The binder covers a largely helical surface of its target, a carrier domain-containing protein. Exposed aliphatic and aromatic side chains run across this surface and into the adjoining loops, with polar and charged groups scattered among them.

Target sequence: MYLAKVKEIAANILFLDSSDDIESDASFEEIGFSSIDFIDFCYEVKAQINPGIEPHDIWPFTKLLIDPQFCTEGCWTEVGKELVNEILGVDSSVEVNPKSLDKYWTPKFCAQRIEAVLNA

The starting design, a 79-residue minibinder: GPLEKVLDVIGKAPFGMILFQILYEAQEEFKGKEPSEEEVLEAFLKLVKEFREENGELSKDVKEDVDELIEAIEEVLAN

Structure prediction before any mutation:
């Protein structure tokens, strides 16, 4: 389980006194991350968890967003909808807007991705 | 500083996480080095242009974010 470590890294980057202030279901943006904070976070995941973890392992949507098999005209294809919902672990009836993926980028999601990558 | 202006553009872009991944890749070119901000931005610009070229069928919204970023980097580097 990597959730506690992810919250600790995030709290340290934001100079918070306690990782308990980090809500696991709030997006990193809602928690207060800036663009540079995401960069620092990725480096700290490598340093504190595993150097083999890359940004695309924990935010795995770039290839889906740029491939017309999965995303075209700003909308998911039918296959793209299924893949994104599977990756996010949300019900198949949930409509995820490609522009709203950052709302699902949470400490909980990140910890689940890290566990999946390291236990594969 | 000039890098901060570019980071602002990334942070406001709807698909900023794609742009962030490219910036991360640019910074990896300097692992173990102490590059200037200009050197990082030149590497970043090169990679963003390569991304655009390799992915010519990008959606309109992603392409707009990429083009806006390129303009911002080029403006900063021109000064």
């Amino acid at each position: 389980m990597y959730l506690a470590k992810v919250k600790e890294i995030a709290a340290n980057i934001l100079f918070l006194d306690s990782s308990d202030d980090i809500e696991s279901d709030a997006s990193f943006e809602e928690i207060g991350f800036s663009s540079i904070d995401f960069i620092d976070f990725c480096y700290e995941v490598k340093a504190q968890i595993n150097p083999g973890i890359e940004p695309h392992d924990i935010w795995p949507f770039t290839k889906l967003l740029i491939d017309p098999q999965f995303c075209t005209e700003g909308c998911w294809t039918e296959v793209g909808k299924e893949l994104v919902n599977e990756i996010l672990g949300v019900d198949s009836s949930v409509e995820v807007n490609p522009k709203s993926l950052d709302k699902y980028w949470t400490p909980k999601f990140c910890a689940q991705r890290i566990e999946a990558v390291l236990n594969a | 500083g000039p890098l901060e202006k570019v980071l602002d553009v990334i942070g406001k872009a709807p698909f900023g996480m794609i742009l962030f991944q490219i910036l991360y890749e640019a910074q990896e070119e300097f692992k173990g080095k102490e590059p200037s901000e200009e050197e990082v931005l030149e590497a970043f610009l090169k990679l963003v242009k390569e991304f655009r070229e390799e992915n010519g069928e990008l959606s309109k919204d992603v392409k707009e974010d990429v083009d806006e970023l390129i303009e911002a980097i080029e403006e900063v580097l021109a000064n």

Binder helix 2 supplies most of the interface, lying against the target's Phe38, Ile39, Tyr43 and Trp59, while binder loops reach the target's Leu65 and Ile66. All structures and binding outcomes here are computed, and none has been checked by experiment.

## Variant 1: F20Y and Q21M

In terms of predicted binding, F20Y with Q21M is a step backward from the starting design. On helix 2, Tyr20 keeps the target's Phe38 and Ile39 but trades Cys42 for Ser35. Met21 lies against the target's Pro55 and Trp59, giving up the glutamine's hydrogen bonds to Thr62 and the Trp59 backbone. Either substitution could be responsible, and neither is kept.

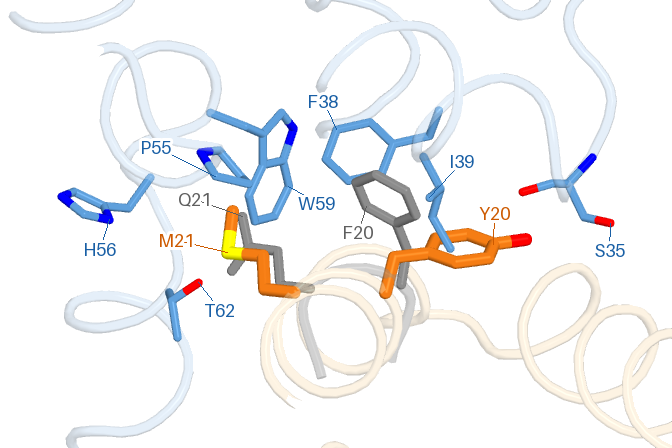
F20Y and Q21M, with old side chains in gray, new ones in orange and target residues, including Ser35, Phe38, Trp59 and Thr62, in blue. In every panel, a dashed line is a polar contact in that particular model; the description keeps to bonds found in a majority of the models.

## Variant 2: G16K and F20E

Together, G16K and F20E seem to help modelled binding a great deal. Where Gly16 has no steady contact, lysine reaches from helix 2 to form a salt bridge with the target's Glu29. Glu20 gives up the phenylalanine's contacts with the target's Ile39 and Cys42, stays against Phe38 and hydrogen-bonds to Ser35. Both new polar interactions plausibly contribute, though their shares cannot be separated. This variant becomes the current lead.

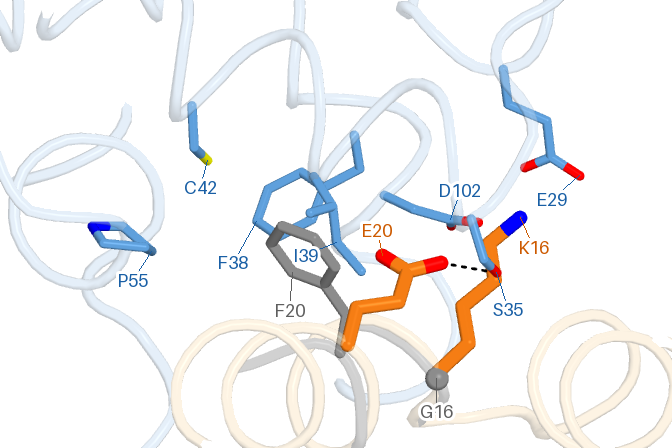
G16K and F20E beside the target's Glu29, Ser35, Phe38 and Asp102.

## Variant 3: I18F and Y24I

In this model, I18F and Y24I appear to leave the binder far worse at binding. In the current lead, Ile18 fits against the target's Trp59, Thr62 and Leu65, and Tyr24 spans Ile39, Cys42, Tyr43 and Pro55. The variant cannot be placed reliably, so crowding at position 18 and lost coverage at 24 are only conjectures.

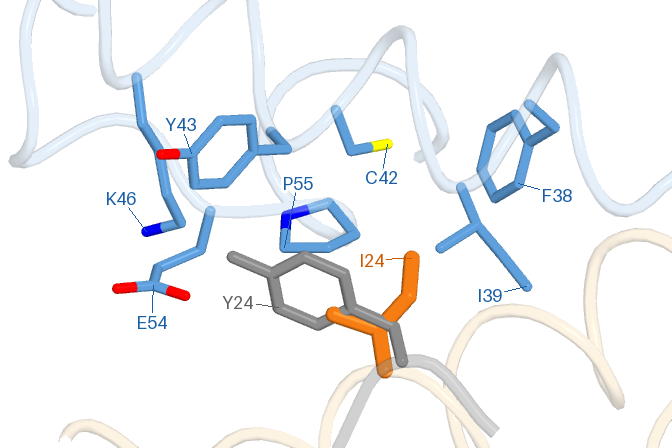
Y24I with the target's Ile39, Cys42, Tyr43 and Pro55.

## Variant 4: Q21L and L58M

Once Q21L and L58M are in the sequence, affinity is expected to be about unchanged. Leu21 loses the hydrogen bonds to the target's Trp59 and Thr62 but rests against Phe38, Pro55 and Trp59. Met58 keeps the leucine's contact with the target's Ile66, and the binder's Ser59 gains hydrogen bonds to the target backbone at Leu65 and Ile66. Gains may offset losses, and the current lead stays.

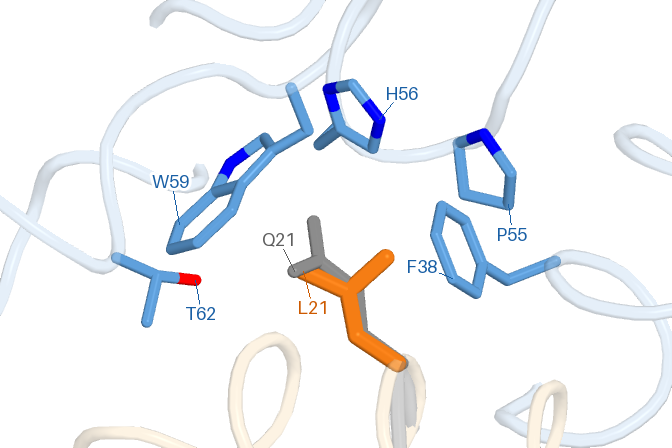
Q21L among the target's Phe38, Pro55, Trp59 and Thr62.

## Variant 5: F15L, F51W and E57S

Built from the current lead, the F15L, F51W and E57S variant is predicted to be much the weaker binder. Beforehand, loop residue Phe15 meets the target's Leu65, Pro98 and Lys99, Phe51 on helix 3 meets Thr62 and Ile66, and Glu57 only grazes Ile66. Resizing two aromatic residues may spoil the fit, but no trustworthy arrangement emerges to show it.

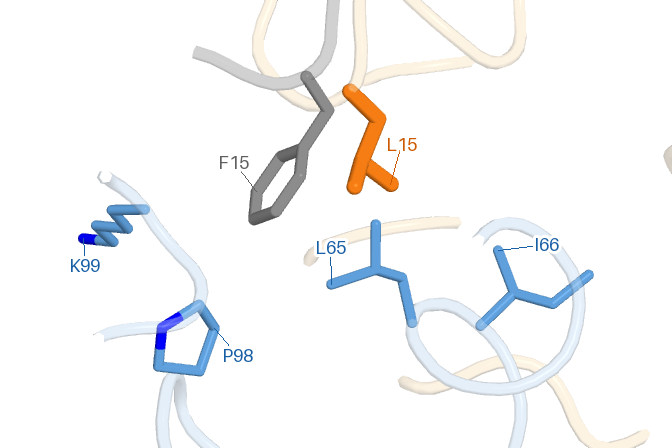
F15L near the target's Leu65, Ile66, Pro98 and Lys99.

## Variant 6: K16R, Y24I and V62S

For computed binding, K16R, Y24I and V62S amount to a large step backward. Arginine could in principle preserve the salt bridge to the target's Glu29, and Val62 on helix 4 hardly reaches the target's Leu65 and Ile66. The complex is too uncertain to read new contacts from. Suspicion falls on Y24I, shared with variant 3, though neither variant isolates it.

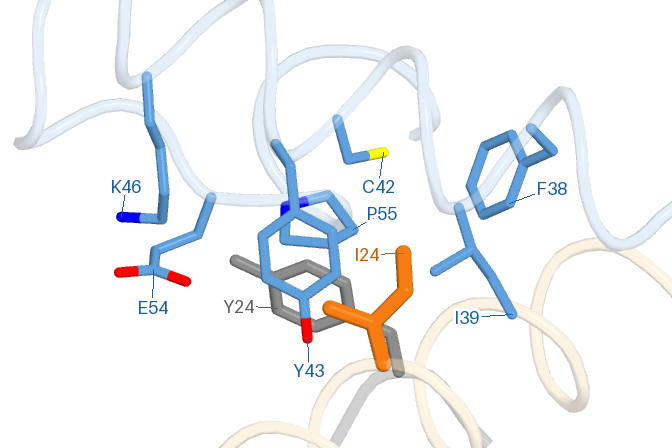
Y24I, with the variant laid onto the earlier design's pose, beside the target's Ile39, Cys42, Tyr43 and Pro55.

## Variant 7: M17F, Y24F and K31Y

The M17F, Y24F and K31Y substitutions seem to hurt predicted binding. Phe17 retains the methionine's contacts with the target's Phe38, Trp59 and Trp105 and adds Asp102, while loop position 31 still has no steady partner. Phe24 exchanges the target's Ile39 for Lys46. Nearby, the binder's Glu28 loses its hydrogen bond to the target's Tyr43 and sits close to Glu54, so charge repulsion may be part of the cost.

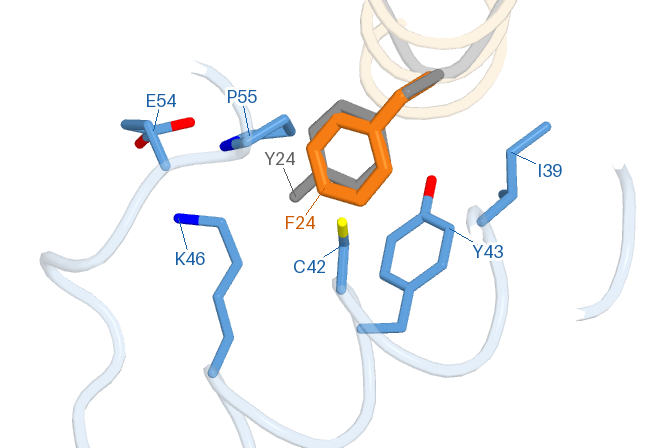
Y24F with the target's Ile39, Tyr43, Lys46 and Glu54.

## Variant 8: M17S, Q27M and K31I

With M17S, Q27M and K31I, the modelled binder appears no better or worse. Ser17 loses the target's Phe38 and Trp105 but keeps Trp59 and hydrogen-bonds to Asp102. Met27 and Ile31, at previously little-used positions, settle on the target's Ile39 and Tyr43 respectively. These additions may balance both the smaller residue 17 and the binder's Glu28, which again loses its hydrogen bond and nears the target's Glu54. Nothing is carried forward.

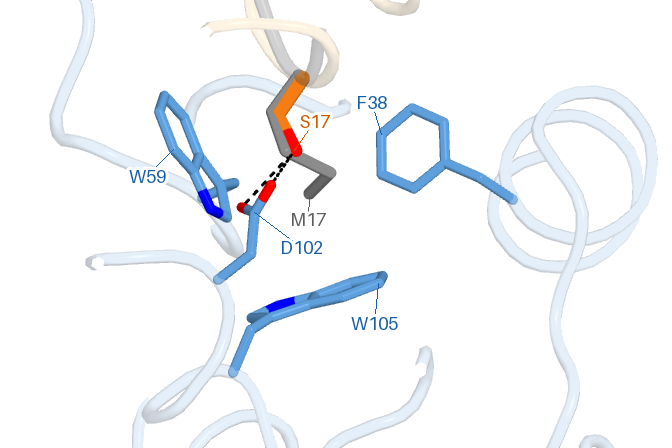
M17S among the target's Phe38, Trp59, Asp102 and Trp105.

## Variant 9: E20K and Q21R

With E20K and Q21R in place, expected affinity is far lower. Lys20 still touches the target's Ser35 and Phe38 but lacks the hydrogen bond to Ser35. Arg21 keeps the bond to the target's Thr62 and meets His56, losing Phe38, Pro55 and the Trp59 backbone. The binder's Ile18 and Phe51 also lose contacts, suggesting that two long cationic side chains disturb the surrounding fit.

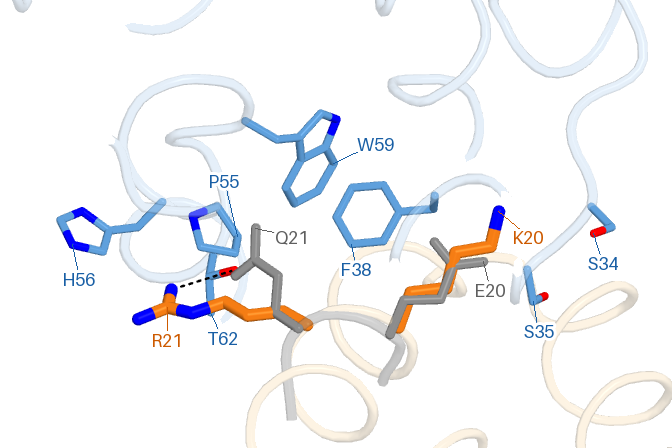
E20K and Q21R with the target's Ser35, Phe38, His56, Trp59 and Thr62.

## Variant 10: F15M, Y24Q and Q27H

The variant carrying F15M, Y24Q and Q27H is computed to bind far more weakly than the current lead. The binder's Gln27 is only marginally engaged, whereas Phe15 and Tyr24 each cover several target residues. Removing both rings seems the likelier cause, but without a dependable binding geometry the new contacts are unknown.

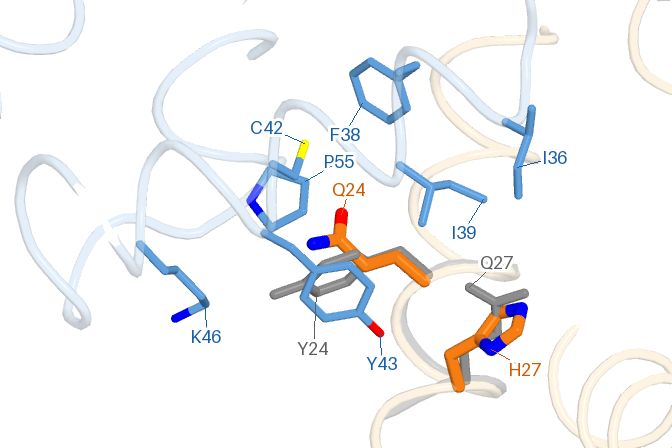
Y24Q and Q27H, with the variant laid onto the earlier design's pose, near the target's Ile36, Ile39, Tyr43 and Pro55.

## Variant 11: I10L, F15V and E20K

In predicted binding, I10L, F15V and E20K together are a major setback. Position 10 on helix 1 just brushes the target's Ser35 with either side chain. Val15 appears too short to reach the target's Leu65, Pro98 and Lys99, and Lys20 again forfeits the Ser35 hydrogen bond. Those two losses probably account for most of the drop.

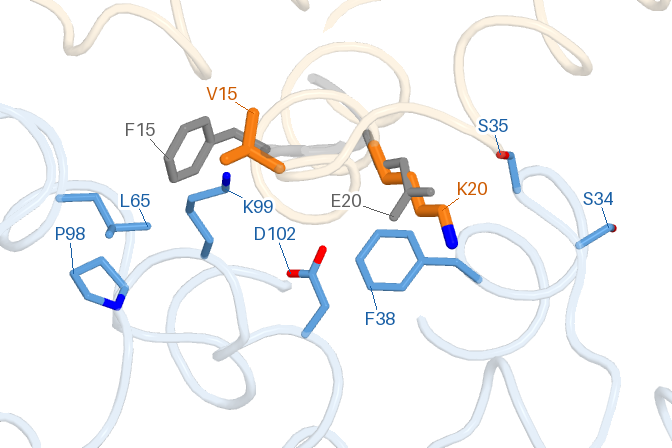
E20K and F15V with the target's Ser35, Phe38, Leu65, Pro98 and Lys99.

## Variant 12: G11N and F15Q

The G11N and F15Q pair seems to hurt binding in the model. Asn11 on helix 1, like the glycine, makes only glancing contact. Gln15 keeps the target's Leu65 and hydrogen-bonds to the Pro98 backbone, but no longer packs against Pro98 and Lys99. The binder's Phe51 and Asn55 each lose a contact too, so one hydrogen bond may be poor payment for the ring.

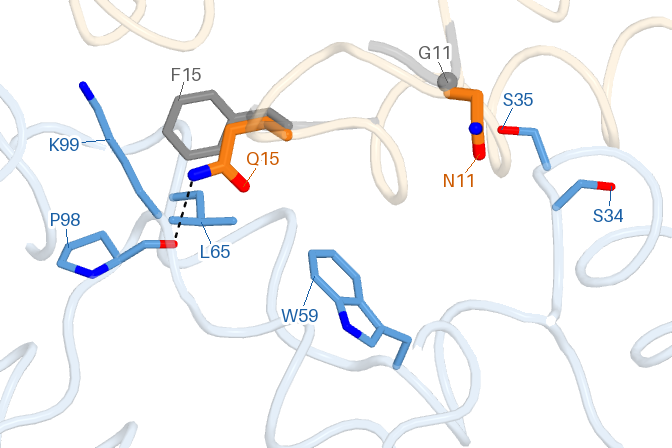
F15Q and G11N with the target's Ser34, Ser35, Leu65 and Pro98.

## Variant 13: L58M and S59P

In the model, L58M and S59P appear to leave the binder better at binding. Met58 holds the target's Ile66 as leucine does. Ser59 scarcely reaches the target's Leu65, but Pro59 nestles against Leu65, Ile66 and Thr72 and may stiffen the loop. The binder's Leu7 also regains a contact with the target's Ile36. Proline looks the likelier contributor, although it is not tested alone. Both substitutions enter the current lead.

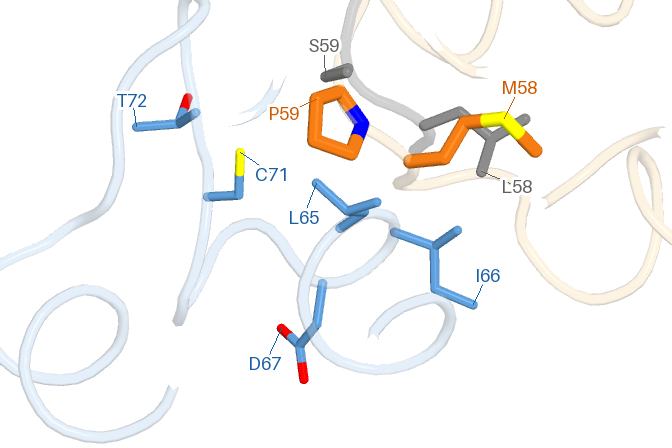
S59P and L58M beside the target's Leu65, Ile66 and Thr72.

## Variant 14: Y24T and E28Q

Once Y24T and E28Q are introduced, predicted affinity falls sharply. Of the tyrosine's target partners, Thr24 keeps only Pro55, leaving Ile39, Cys42 and Tyr43. Gln28 loses both the glutamate's hydrogen bond and its packing with the target's Tyr43. This end of helix 2 apparently gives up much of its hold.

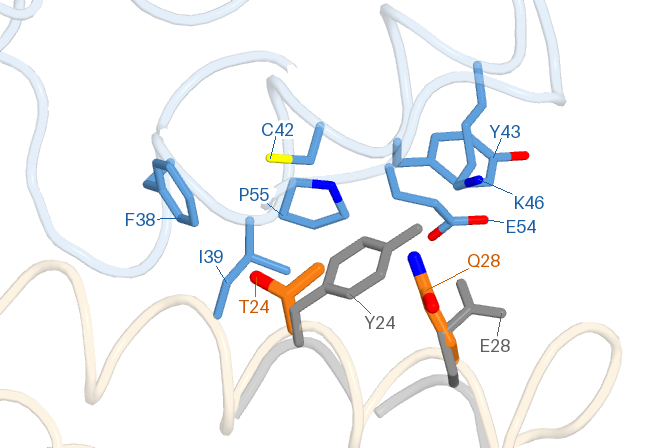
Y24T and E28Q with the target's Ile39, Cys42, Tyr43 and Pro55.

## Variant 15: G11S and N55I

Made from the current lead, the G11S and N55I variant is the weaker binder by prediction. Position 11 still only skims the target's Ser35, and loop residue Ile55 contacts the target's Ile66 as asparagine does. The binder's Met58, however, loses that same partner, so the branched isoleucine may be displacing its neighbor.

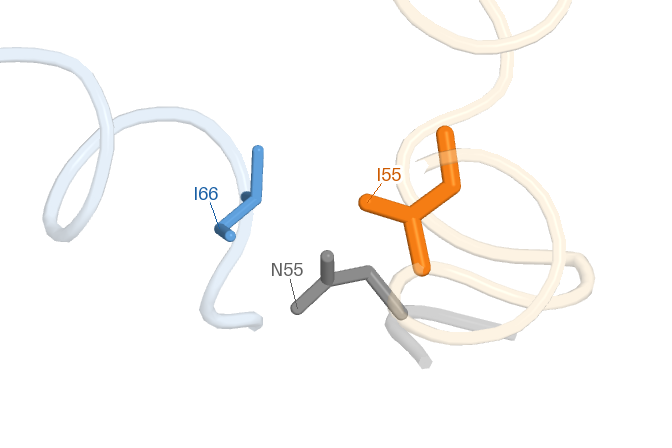
N55I next to the target's Ile66.

## Variant 16: Y24V and E57K

As modelled, Y24V with E57K is a step backward in binding. Val24 keeps the target's Ile39, Cys42 and Pro55 but misses Tyr43, which also loses its hydrogen bond from the binder's Glu28. In the loop, Lys57 turns a faint contact with the target's Pro68 into proper packing, apparently too little to compensate.

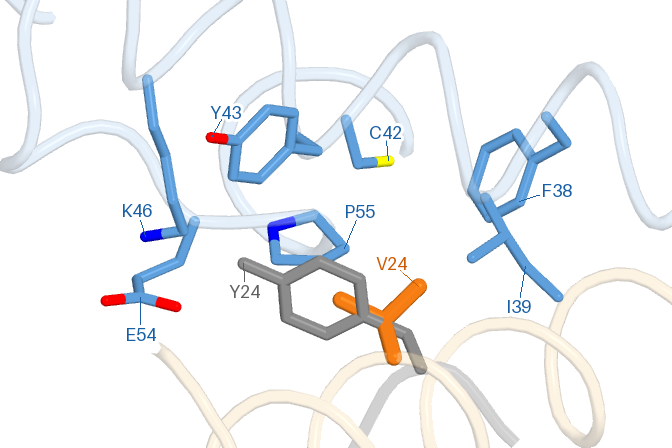
Y24V facing the target's Ile39, Cys42, Tyr43 and Pro55.

## Variant 17: G11A, F15I and Q27R

Combining G11A, F15I and Q27R seems to hurt computed binding. Arg27 gains packing against the target's Ile39, but neither Ala11 nor Ile15 makes steady contact. The binder's Gln21 also loses its hydrogen bond to the target's Thr62. Losing the Phe15 ring from the target's Leu65, Pro98 and Lys99 is again a plausible cause.

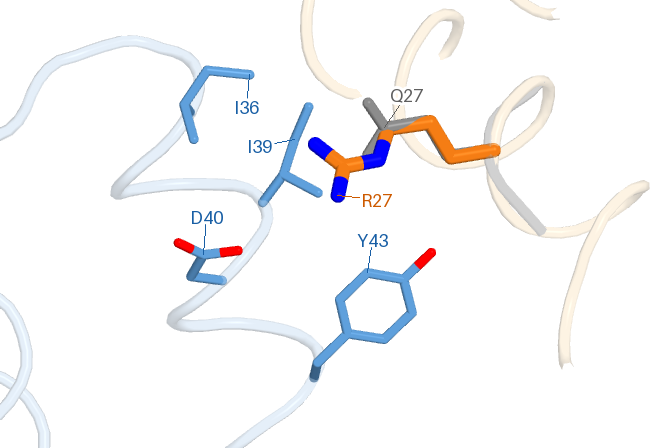
Q27R near the target's Ile36, Ile39, Asp40 and Tyr43.

## Variant 18: Q27F, V40F and K60E

In this model, Q27F, V40F and K60E appear to make a better binder. Phe27 lays its ring on the target's Ile36 and Ile39, nonpolar side chains that glutamine only grazes. Positions 40 and 60, on helices 3 and 4, have no steady target contact before or after. Phe27 is therefore the likeliest source of the gain, though indirect effects remain possible. All three are kept, despite the binder's Asp61 losing its salt bridge to the target's Lys99 and Gln21 losing touch with the target's Phe38.

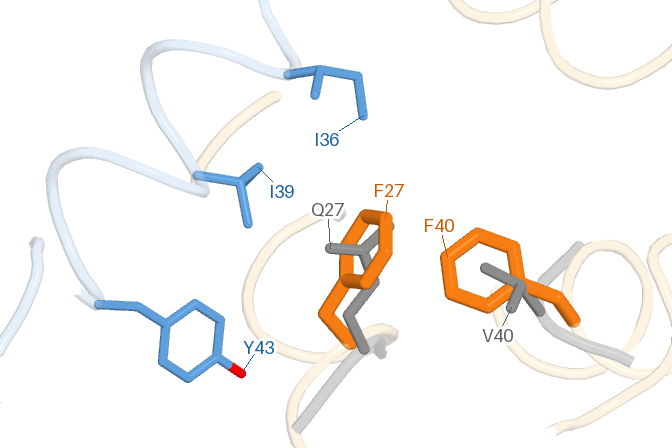
Q27F and V40F, shown with the target's Ile36, Ile39 and Tyr43.

## What this target wants

The best design overall is variant 18, which carries G16K, F20E, Q27F, V40F, L58M, S59P and K60E. Its interface is confidently modelled, and it is predicted to bind far better than the start.

Final sequence: GPLEKVLDVIGKAPFKMILEQILYEAFEEFKGKEPSEEEFLEAFLKLVKEFREENGEMPEDVKEDVDELIEAIEEVLAN

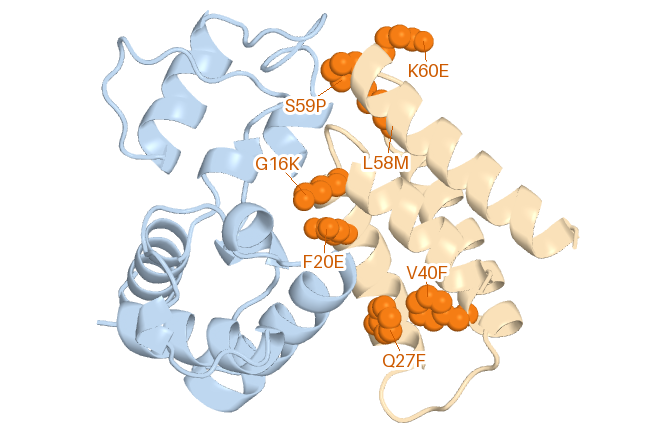
The whole final complex, with the target in pale blue, the binder in pale orange and side chains that differ from the start as orange spheres.

The predictions favor a helix 2 that is polar at selected points and nonpolar in between, with the caveat that every variant combines substitutions. Lys16 pairs with the target's Glu29 and Asp102, and Glu20 hydrogen-bonds to its Ser35. The binder's Met17 and Ile18 cover the area around the target's Trp59, whose backbone bonds to Gln21, although serine at 17 and leucine at 21 are tolerated in the combinations tried. Further along, aromatic Tyr24 and Phe27 cover the target helix bearing Ile39, and Glu28 bonds to the target's Tyr43.

In the binder's loops, the predictions favor phenylalanine at 15 against the target's Leu65 and Lys99, and nonpolar Met58 and Pro59 joining Phe51 around the target's Ile66. They disfavor every variant that replaces Phe15 or Tyr24, even conservatively, and both that put lysine at 20. Added nonpolar surface looks most promising where a polar binder residue only just reaches a hydrophobic patch, as at positions 27 and 59.